# An antibody Fv against the immunity repressor

## The starting design

The target is an immunity repressor, and the binder is an antibody Fv. All structures and binding effects described here are computed, not measured.

Target sequence: MATNDQDVALLQQVIAAELRAARARTGRTQEEVADLTGYHRSTVNRLLGGTRKVDVLQLIDLAKALDTTPGEILDAAQREYERKKDTGPDPK

Starting design: VH: QVQLVQSGAEVKKPGASVKVSCKASGYTITSRPINWMRQAPGQGLEWMGWINPHLGRTTYADKFQGRVTFTLDTSISTAYMELSRLRSDDTAVYYCARGLKGTGALDYWGQGTLVTVSS VL: DVVMTQSPLSLPVTLGQPASISCRSSQSFLHKEGDTYLHWYLQKPGQSPQLLIYLVSKRYSGVPDRFSGSGSGTDFTLKISRVEAEDVGVYYCMQFLQFPATFGQGTKLEIK

Modelled complex:
Amino acid sequence: MATNDQDVALLQQVIAAELRAARARTGRTQEEVADLTGYHRSTVNRLLGGTRKVDVLQLIDLAKALDTTPGEILDAAQREYERKKDTGPDPK
Amino acid sequence: QVQLVQSGAEVKKPGASVKVSCKASGYTITSRPINWMRQAPGQGLEWMGWINPHLGRTTYADKFQGRVTFTLDTSISTAYMELSRLRSDDTAVYYCARGLKGTGALDYWGQGTLVTVSS
Amino acid sequence: DVVMTQSPLSLPVTLGQPASISCRSSQSFLHKEGDTYLHWYLQKPGQSPQLLIYLVSKRYSGVPDRFSGSGSGTDFTLKISRVEAEDVGVYYCMQFLQFPATFGQGTKLEIK
Repeated sequence: MATNDQDVALLQQVIAAELRAARARTGRTQEEVADLTGYHRSTVNRLLGGTRKVDVLQLIDLAKALDTTPGEILDAAQREYERKKDTGPDPK
Repeated sequence: QVQLVQSGAEVKKPGASVKVSCKASGYTITSRPINWMRQAPGQGLEWMGWINPHLGRTTYADKFQGRVTFTLDTSISTAYMELSRLRSDDTAVYYCARGLKGTGALDYWGQGTLVTVSS
Repeated sequence: DVVMTQSPLSLPVTLGQPASISCRSSQSFLHKEGDTYLHWYLQKPGQSPQLLIYLVSKRYSGVPDRFSGSGSGTDFTLKISRVEAEDVGVYYCMQFLQFPATFGQGTKLEIK
């Protein structure tokens, strides 16, 4: 199960990175994203930081707060996941 | 400069409904959650729930489930709380309040709306 | 629901003296992401509540520095270093760690 656990952890980190990039493009702070989603600011911090998995409903909410779509986030994340999977786990 | 202005006092009979308005000015109403609280005469504060206007989502305290509805009209920057099947113990001052920076703290409050339920 | 218990419920204080209000929760308030969502309000006579302290210890804009908050876990305290006449009213703690948000019963501060 170590390979499956490593693949899941990589995908979690890549999704978080795409959400951070989307936030940076909006210029919104994490606190503004928290207000727009109704999430606690600590929850937004962990979801964007990759220390907490993003579920489907959270992805929908975050994408809307970041002026993007779940599809755009997932497409970008999948491309980056495939690139990193081919070159091995990225050290954190 | 931020203000939340509520509708005026109401007197209702048991079994009726009431709809309280909360008009926001000085900020974009969809940028922050709106919370609803009540305070029975001589009693403490009670949280009723909130609406996330950006997502259009509501959360109600279980005590009010099935009797309360929060709505929003963004064209006039106004939130509404409707409470149905009123009872005498629903007599209270009702408040709207704005959320602060993803903390759940309530930084601006409406002036309150007295709803009196009597036969 | 998280029950918030304040003490004392009635607090007569001499002008210029310190005051301390306790708030205890029925469950630990440590948010798993590290923030403690515990806030304090003052409701002056005939007014709406006003925010004093958020996240345990952060003073809201315009709140005098004689107000301070502290605590962790289940025990929280609001302190006023020197009570002034304008501090009269009912003080509430509030948790927003979990839904539903809940308030303490209130502490009525009066000048004796």

Residues are numbered sequentially along each chain, not by an antibody scheme.

The Fv sits over target residues 31 to 46, two helical stretches joined by a short loop, and reaches the helix carrying D61 and K64. Heavy-chain R32, P33, K101 and G102 gather around target D35. CDR-H2 covers target L36, T37 and G38 and extends to D61 and K64. The light chain meets target H40 and S42, and sets acidic side chains against target R41, R46 and R52.

## The light-chain loops

Light-chain D35Q greatly reduces predicted binding relative to the start. The CDR-L1 aspartate forms a salt bridge with target R41, and with glutamine the model finds no reliable placement for the Fv. The negative charge probably matters, especially with the positive light-chain K58 close to the same arginine. The aspartate stays.

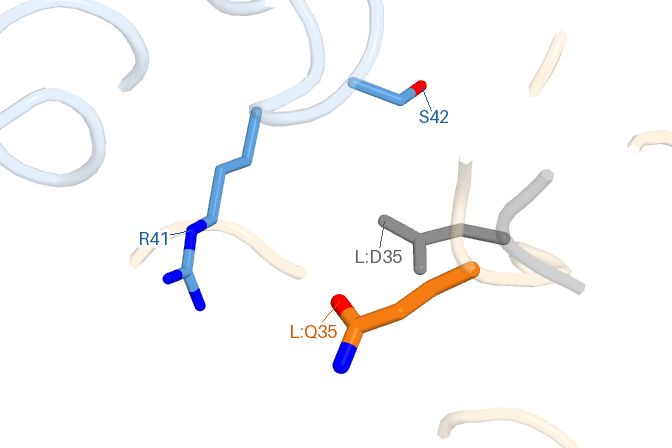
Light-chain D35Q is shown with the old side chain in gray, the new one in orange, and target R41 and S42 in blue. The close-ups each come from a single predicted structure, whose polar contacts are dashed; a bond that most other predictions lack is treated as absent in the text.

With light-chain E33D/L97V, predicted binding is improved, making this the best design so far. E33 lies against target R46 and pairs with both R46 and R52, whereas the shorter aspartate keeps only the R46 salt bridge. Position 97 in CDR-L3 just grazes target H40 as either leucine or valine. These contacts do not explain the gain, and neither mutation can be credited alone. Both carry forward.

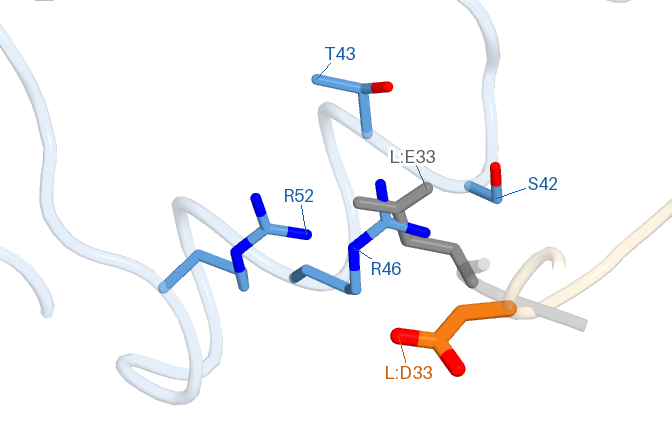
Light-chain E33D is shown with target S42, T43, R46 and R52.

## CDR-H1 and CDR-H2

Heavy-chain H54Y leaves predicted binding essentially unchanged. Either ring rests against target L36 and K64, and tyrosine adds hydrogen bonds with K64 and D67. These may do little more than replace bonds to water. Histidine is retained.

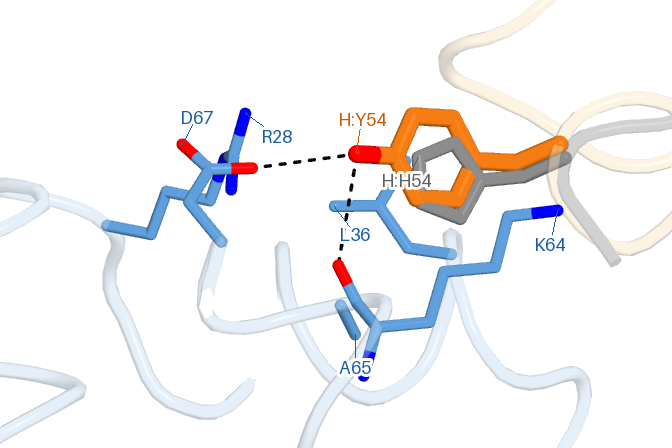
Heavy-chain H54Y appears among target R28, L36, K64, A65 and D67.

Heavy-chain R32Y/N52Q is predicted to be very damaging and is dropped. R32 lies against target D35 in a salt bridge, and N52 hydrogen-bonds to the backbone of target L36 and T37. The mutated design yields no dependable complex. Crowding by the ring or the longer amide is plausible, but their effects cannot be separated.

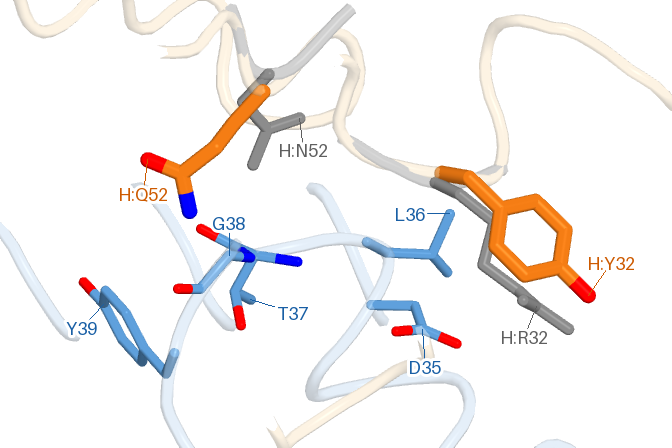
Heavy-chain R32Y/N52Q is laid onto the earlier design's pose, beside target D35 through Y39.

On its own, heavy-chain N52D has a strongly negative predicted effect. Aspartate is about the size of asparagine, yet the Fv no longer settles convincingly on the target. A likely cause is the cost of holding a negative charge against the backbone of target L36 and T37. The mutation is not kept.

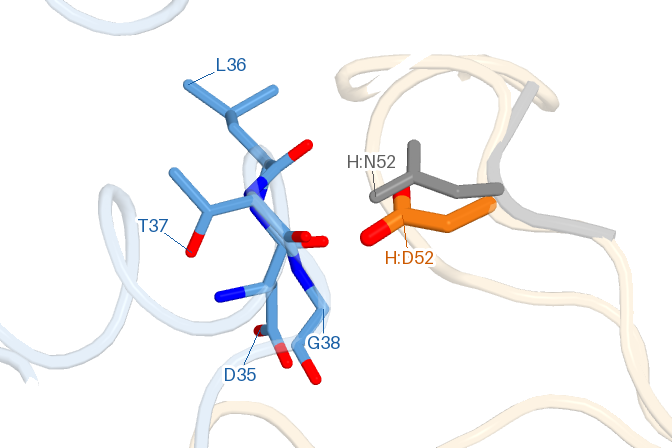
Heavy-chain N52D is overlaid on the earlier pose, with target D35, L36, T37 and G38.

The heavy-chain R57Y design is far less likely to bind, by the model, and is set aside. Arginine supplies a salt bridge to target D61, and with tyrosine no trustworthy arrangement emerges. A neutral ring cannot make that charge pair and may also fit poorly.

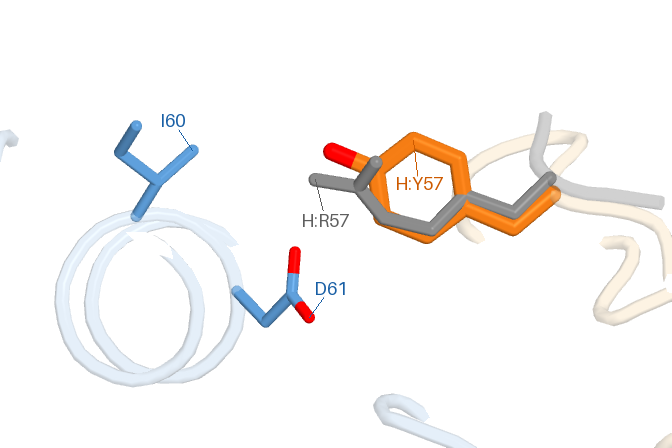
Heavy-chain R57Y is placed on the earlier pose, near target I60 and D61.

## CDR-H3 and the adjoining light chain

Heavy-chain K101R with light-chain F96H is predicted to be tolerated, with no clear gain. Like lysine, the arginine leans on target E31 and bonds through its backbone to target D35, and it adds a salt bridge to E31. The histidine preserves the backbone hydrogen bond to target H40 and also bonds to it through its side chain. The cost of shedding water may offset these polar additions. Neither mutation carries forward.

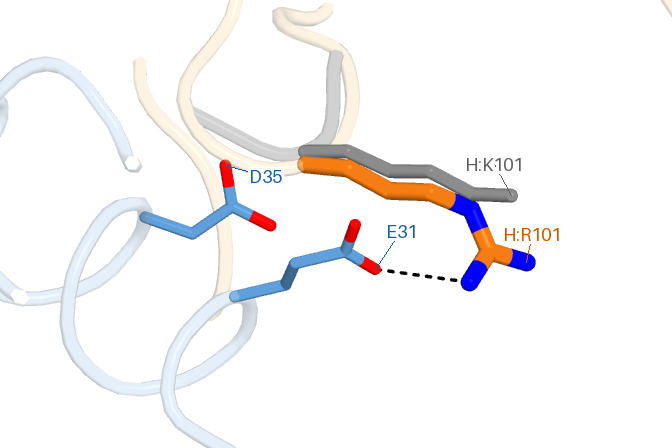
Heavy-chain K101R is drawn with target E31 and D35.

Light-chain Y37F/V97E sharply reduces predicted binding and is discarded. Y37 rests on target H40 and hydrogen-bonds to the backbone and side chain of S42, while V97 only brushes H40. The model cannot place this design with confidence. Losing the tyrosine hydroxyl is a plausible cause, though the new charge at 97 could contribute.

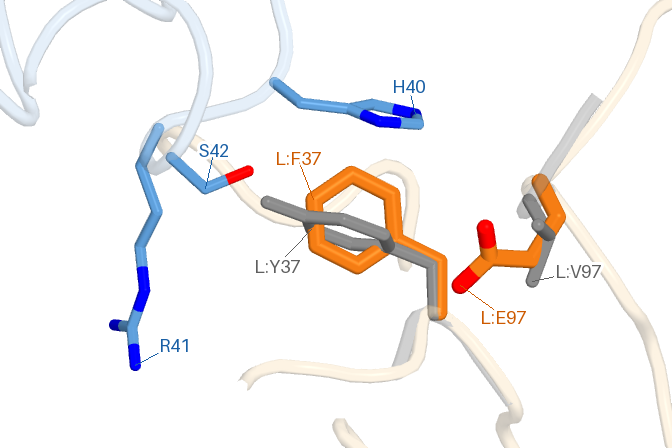
Light-chain Y37F/V97E is superimposed on the earlier pose, with target H40, R41 and S42.

Heavy-chain L100Y is predicted to be helpful and joins the best design so far. Leucine and tyrosine both make only glancing contact with target D35, so direct contact does not account for the gain. The neighbouring heavy-chain K101 acquires a salt bridge to target E31, which suggests that the ring may influence how CDR-H3 sits.

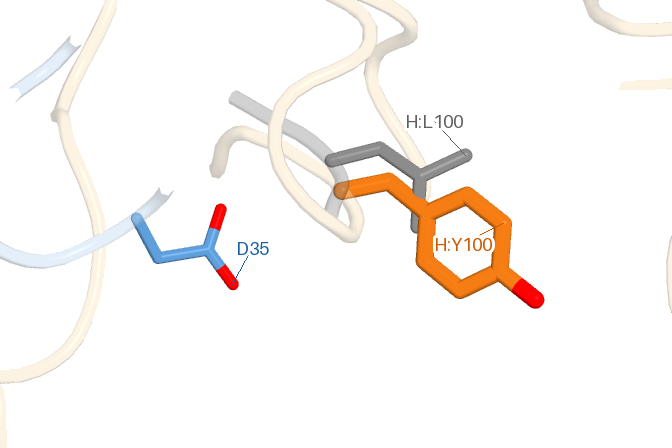
Heavy-chain L100Y is shown beside target D35.

Combining heavy-chain K101G with light-chain K58N reduces predicted binding, so both lysines stay. Glycine keeps the backbone hydrogen bond to target D35 but gives up the packing and salt bridge with E31. Asparagine removes the positive charge near target R41 and makes no lasting contact of its own. The loss at E31 may outweigh any relief of repulsion, but neither mutation is tested alone.

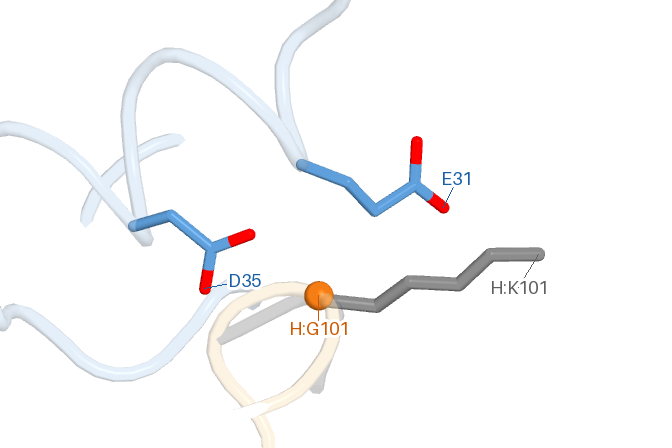
Heavy-chain K101G appears with target E31 and D35.

The predicted effect of light-chain Y37H is strongly negative. Histidine still lies against target H40 but lacks the hydrogen bonds to S42, probably because it is too short. Elsewhere, heavy-chain H54 stops packing against target K64, and the salt bridges from heavy-chain K101 to target E31 and light-chain D33 to target R46 disappear. New contacts from heavy-chain T103 to target R41 and light-chain F96 to target H40 do not compensate, and tyrosine stays.

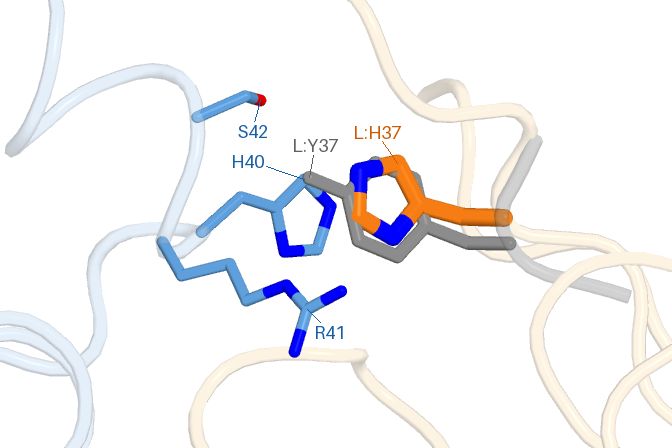
Light-chain Y37H is drawn with target H40, R41 and S42.

Light-chain Y37N is also predicted to be harmful, though less severely. Asparagine hydrogen-bonds to target H40 in place of the ring packing and the bonds to S42. Heavy-chain T103 again meets target R41, and heavy-chain K101 again loses its salt bridge. Tyrosine is kept, and its advantage appears to be that it covers H40 while reaching S42.

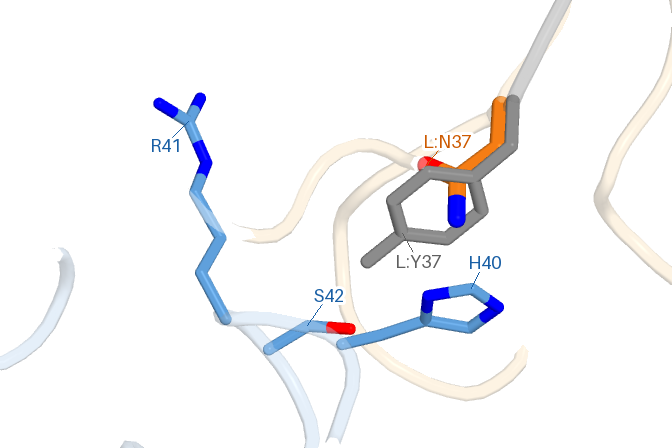
Light-chain Y37N is shown alongside target H40, R41 and S42.

## The heavy-chain face from target D35 to K64

Heavy-chain N52V greatly improves predicted binding and becomes part of the best design so far. Valine trades the hydrogen bonds to the backbone of target L36 and T37 for packing against T37 and G38. The gain comes even though heavy-chain K101 loses its salt bridge to target E31. Together with the aspartate and glutamine designs, this suggests a snug site that prefers a compact, nonpolar side chain.

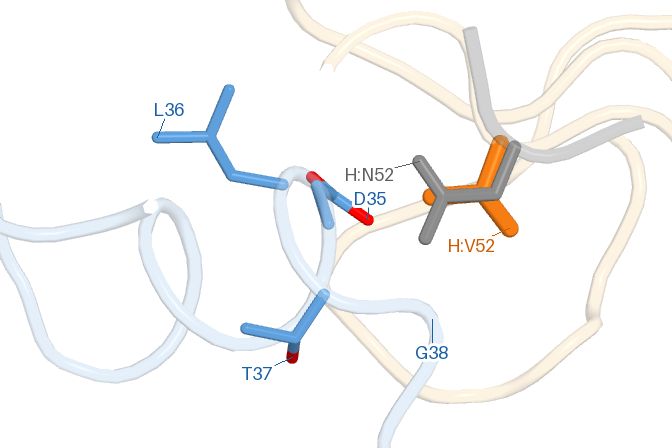
Heavy-chain N52V appears with target D35, L36, T37 and G38.

Heavy-chain L55K makes the design much less likely to bind, by the model. Leucine nestles against target T37, D61 and K64, whereas lysine only skims I60 and K64. Heavy-chain H54 loses a hydrogen bond to the backbone of target K64, while light-chain D35 gains contact with target S42. Despite the nearby acid, this spot seems to favor nonpolar packing, and leucine stays.

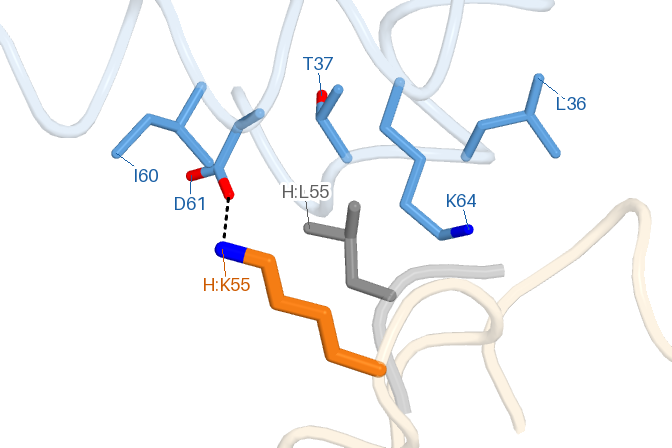
Heavy-chain L55K is shown among target L36, T37, I60, D61 and K64.

Heavy-chain L55F/G102M is predicted to be highly damaging and is not adopted. Before mutation, L55 makes the packing just described, and the G102 backbone hydrogen-bonds to target D35 and the backbone of R41. Afterwards, the model offers no credible complex. Both mutations add bulk where the chains approach closely, so either could be responsible.

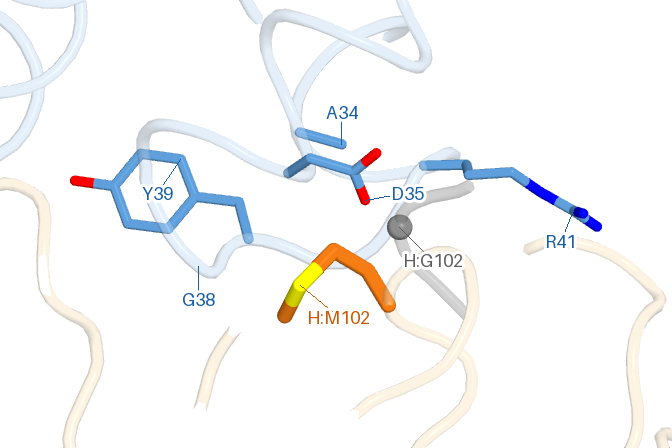
Heavy-chain G102M is drawn with target A34, D35, G38, Y39 and R41.

With heavy-chain R32N, predicted binding is about the same. Asparagine remains against target D35 and replaces the salt bridge with a hydrogen bond, so a neutral polar partner seems sufficient here. The best design so far keeps arginine.

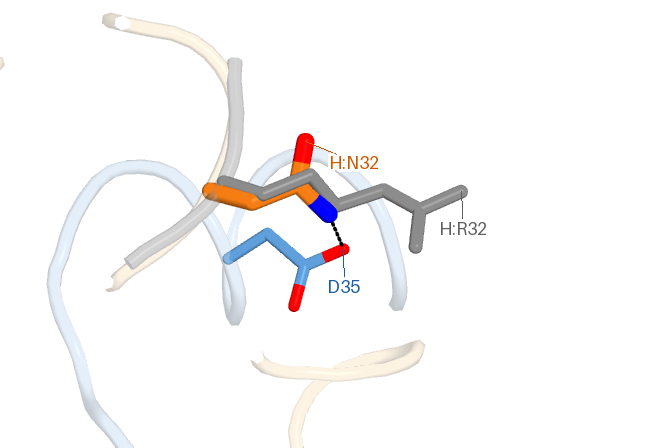
Heavy-chain R32N is shown next to target D35.

Heavy-chain R57K is predicted to be harmless, but brings no advantage and is not carried forward. Lysine preserves the salt bridge to target D61. Set beside the tyrosine result, this suggests that positive charge matters more than which basic residue supplies it.

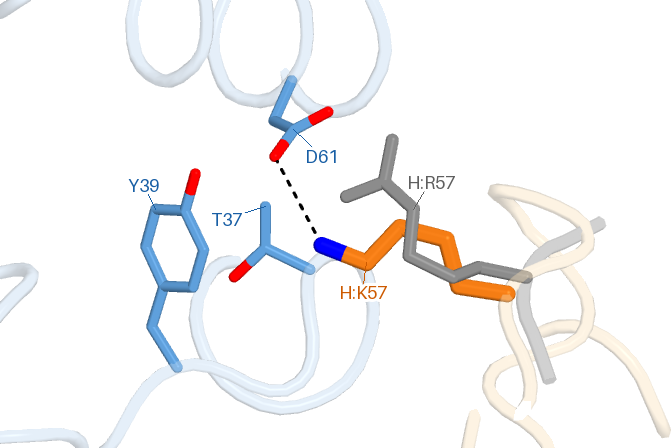
Heavy-chain R57K appears with target T37, Y39 and D61.

## The whole interface

The best design overall carries heavy-chain N52V/L100Y and light-chain E33D/L97V. Its predicted binding is greatly improved over the start, and its interface is modelled with confidence.

Final design: VH: QVQLVQSGAEVKKPGASVKVSCKASGYTITSRPINWMRQAPGQGLEWMGWIVPHLGRTTYADKFQGRVTFTLDTSISTAYMELSRLRSDDTAVYYCARGYKGTGALDYWGQGTLVTVSS VL: DVVMTQSPLSLPVTLGQPASISCRSSQSFLHKDGDTYLHWYLQKPGQSPQLLIYLVSKRYSGVPDRFSGSGSGTDFTLKISRVEAEDVGVYYCMQFVQFPATFGQGTKLEIK

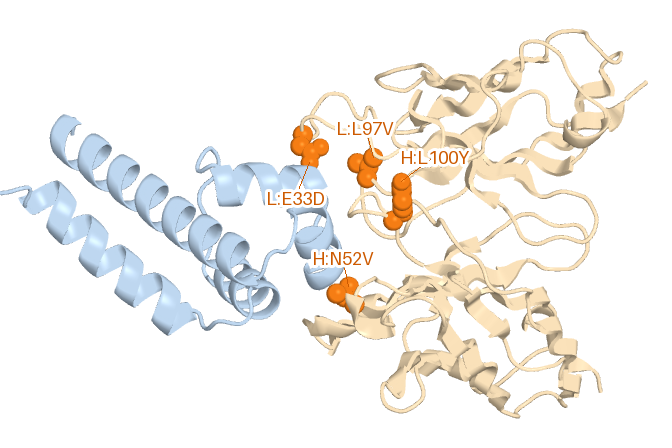
The final complex shows the target in pale blue and the binder in pale orange, with side chains that differ from the start as orange spheres.

On the heavy chain, the predictions favor nonpolar packing around target T37 and G38, with valine at 52 and leucine at 55 alongside W50, and a positive residue at 57 for target D61. Position 32 accepts arginine or asparagine against target D35. In CDR-H3 they favor tyrosine at 100 and, on the evidence of paired mutations only, a long basic side chain at 101 and glycine at 102.

On the light chain, they favor aspartate at 35 for target R41 and tyrosine at 37 for target H40 and S42. Salt bridges from position 33 appear dispensable, since in the final complex that aspartate only rests against target S42.

The changes to avoid, by the model, are an acid at heavy-chain 52, lysine at heavy-chain 55, loss of charge at heavy-chain 57 or light-chain 35, and replacement of light-chain Y37. Extra polar contacts alone do not reliably improve predicted binding.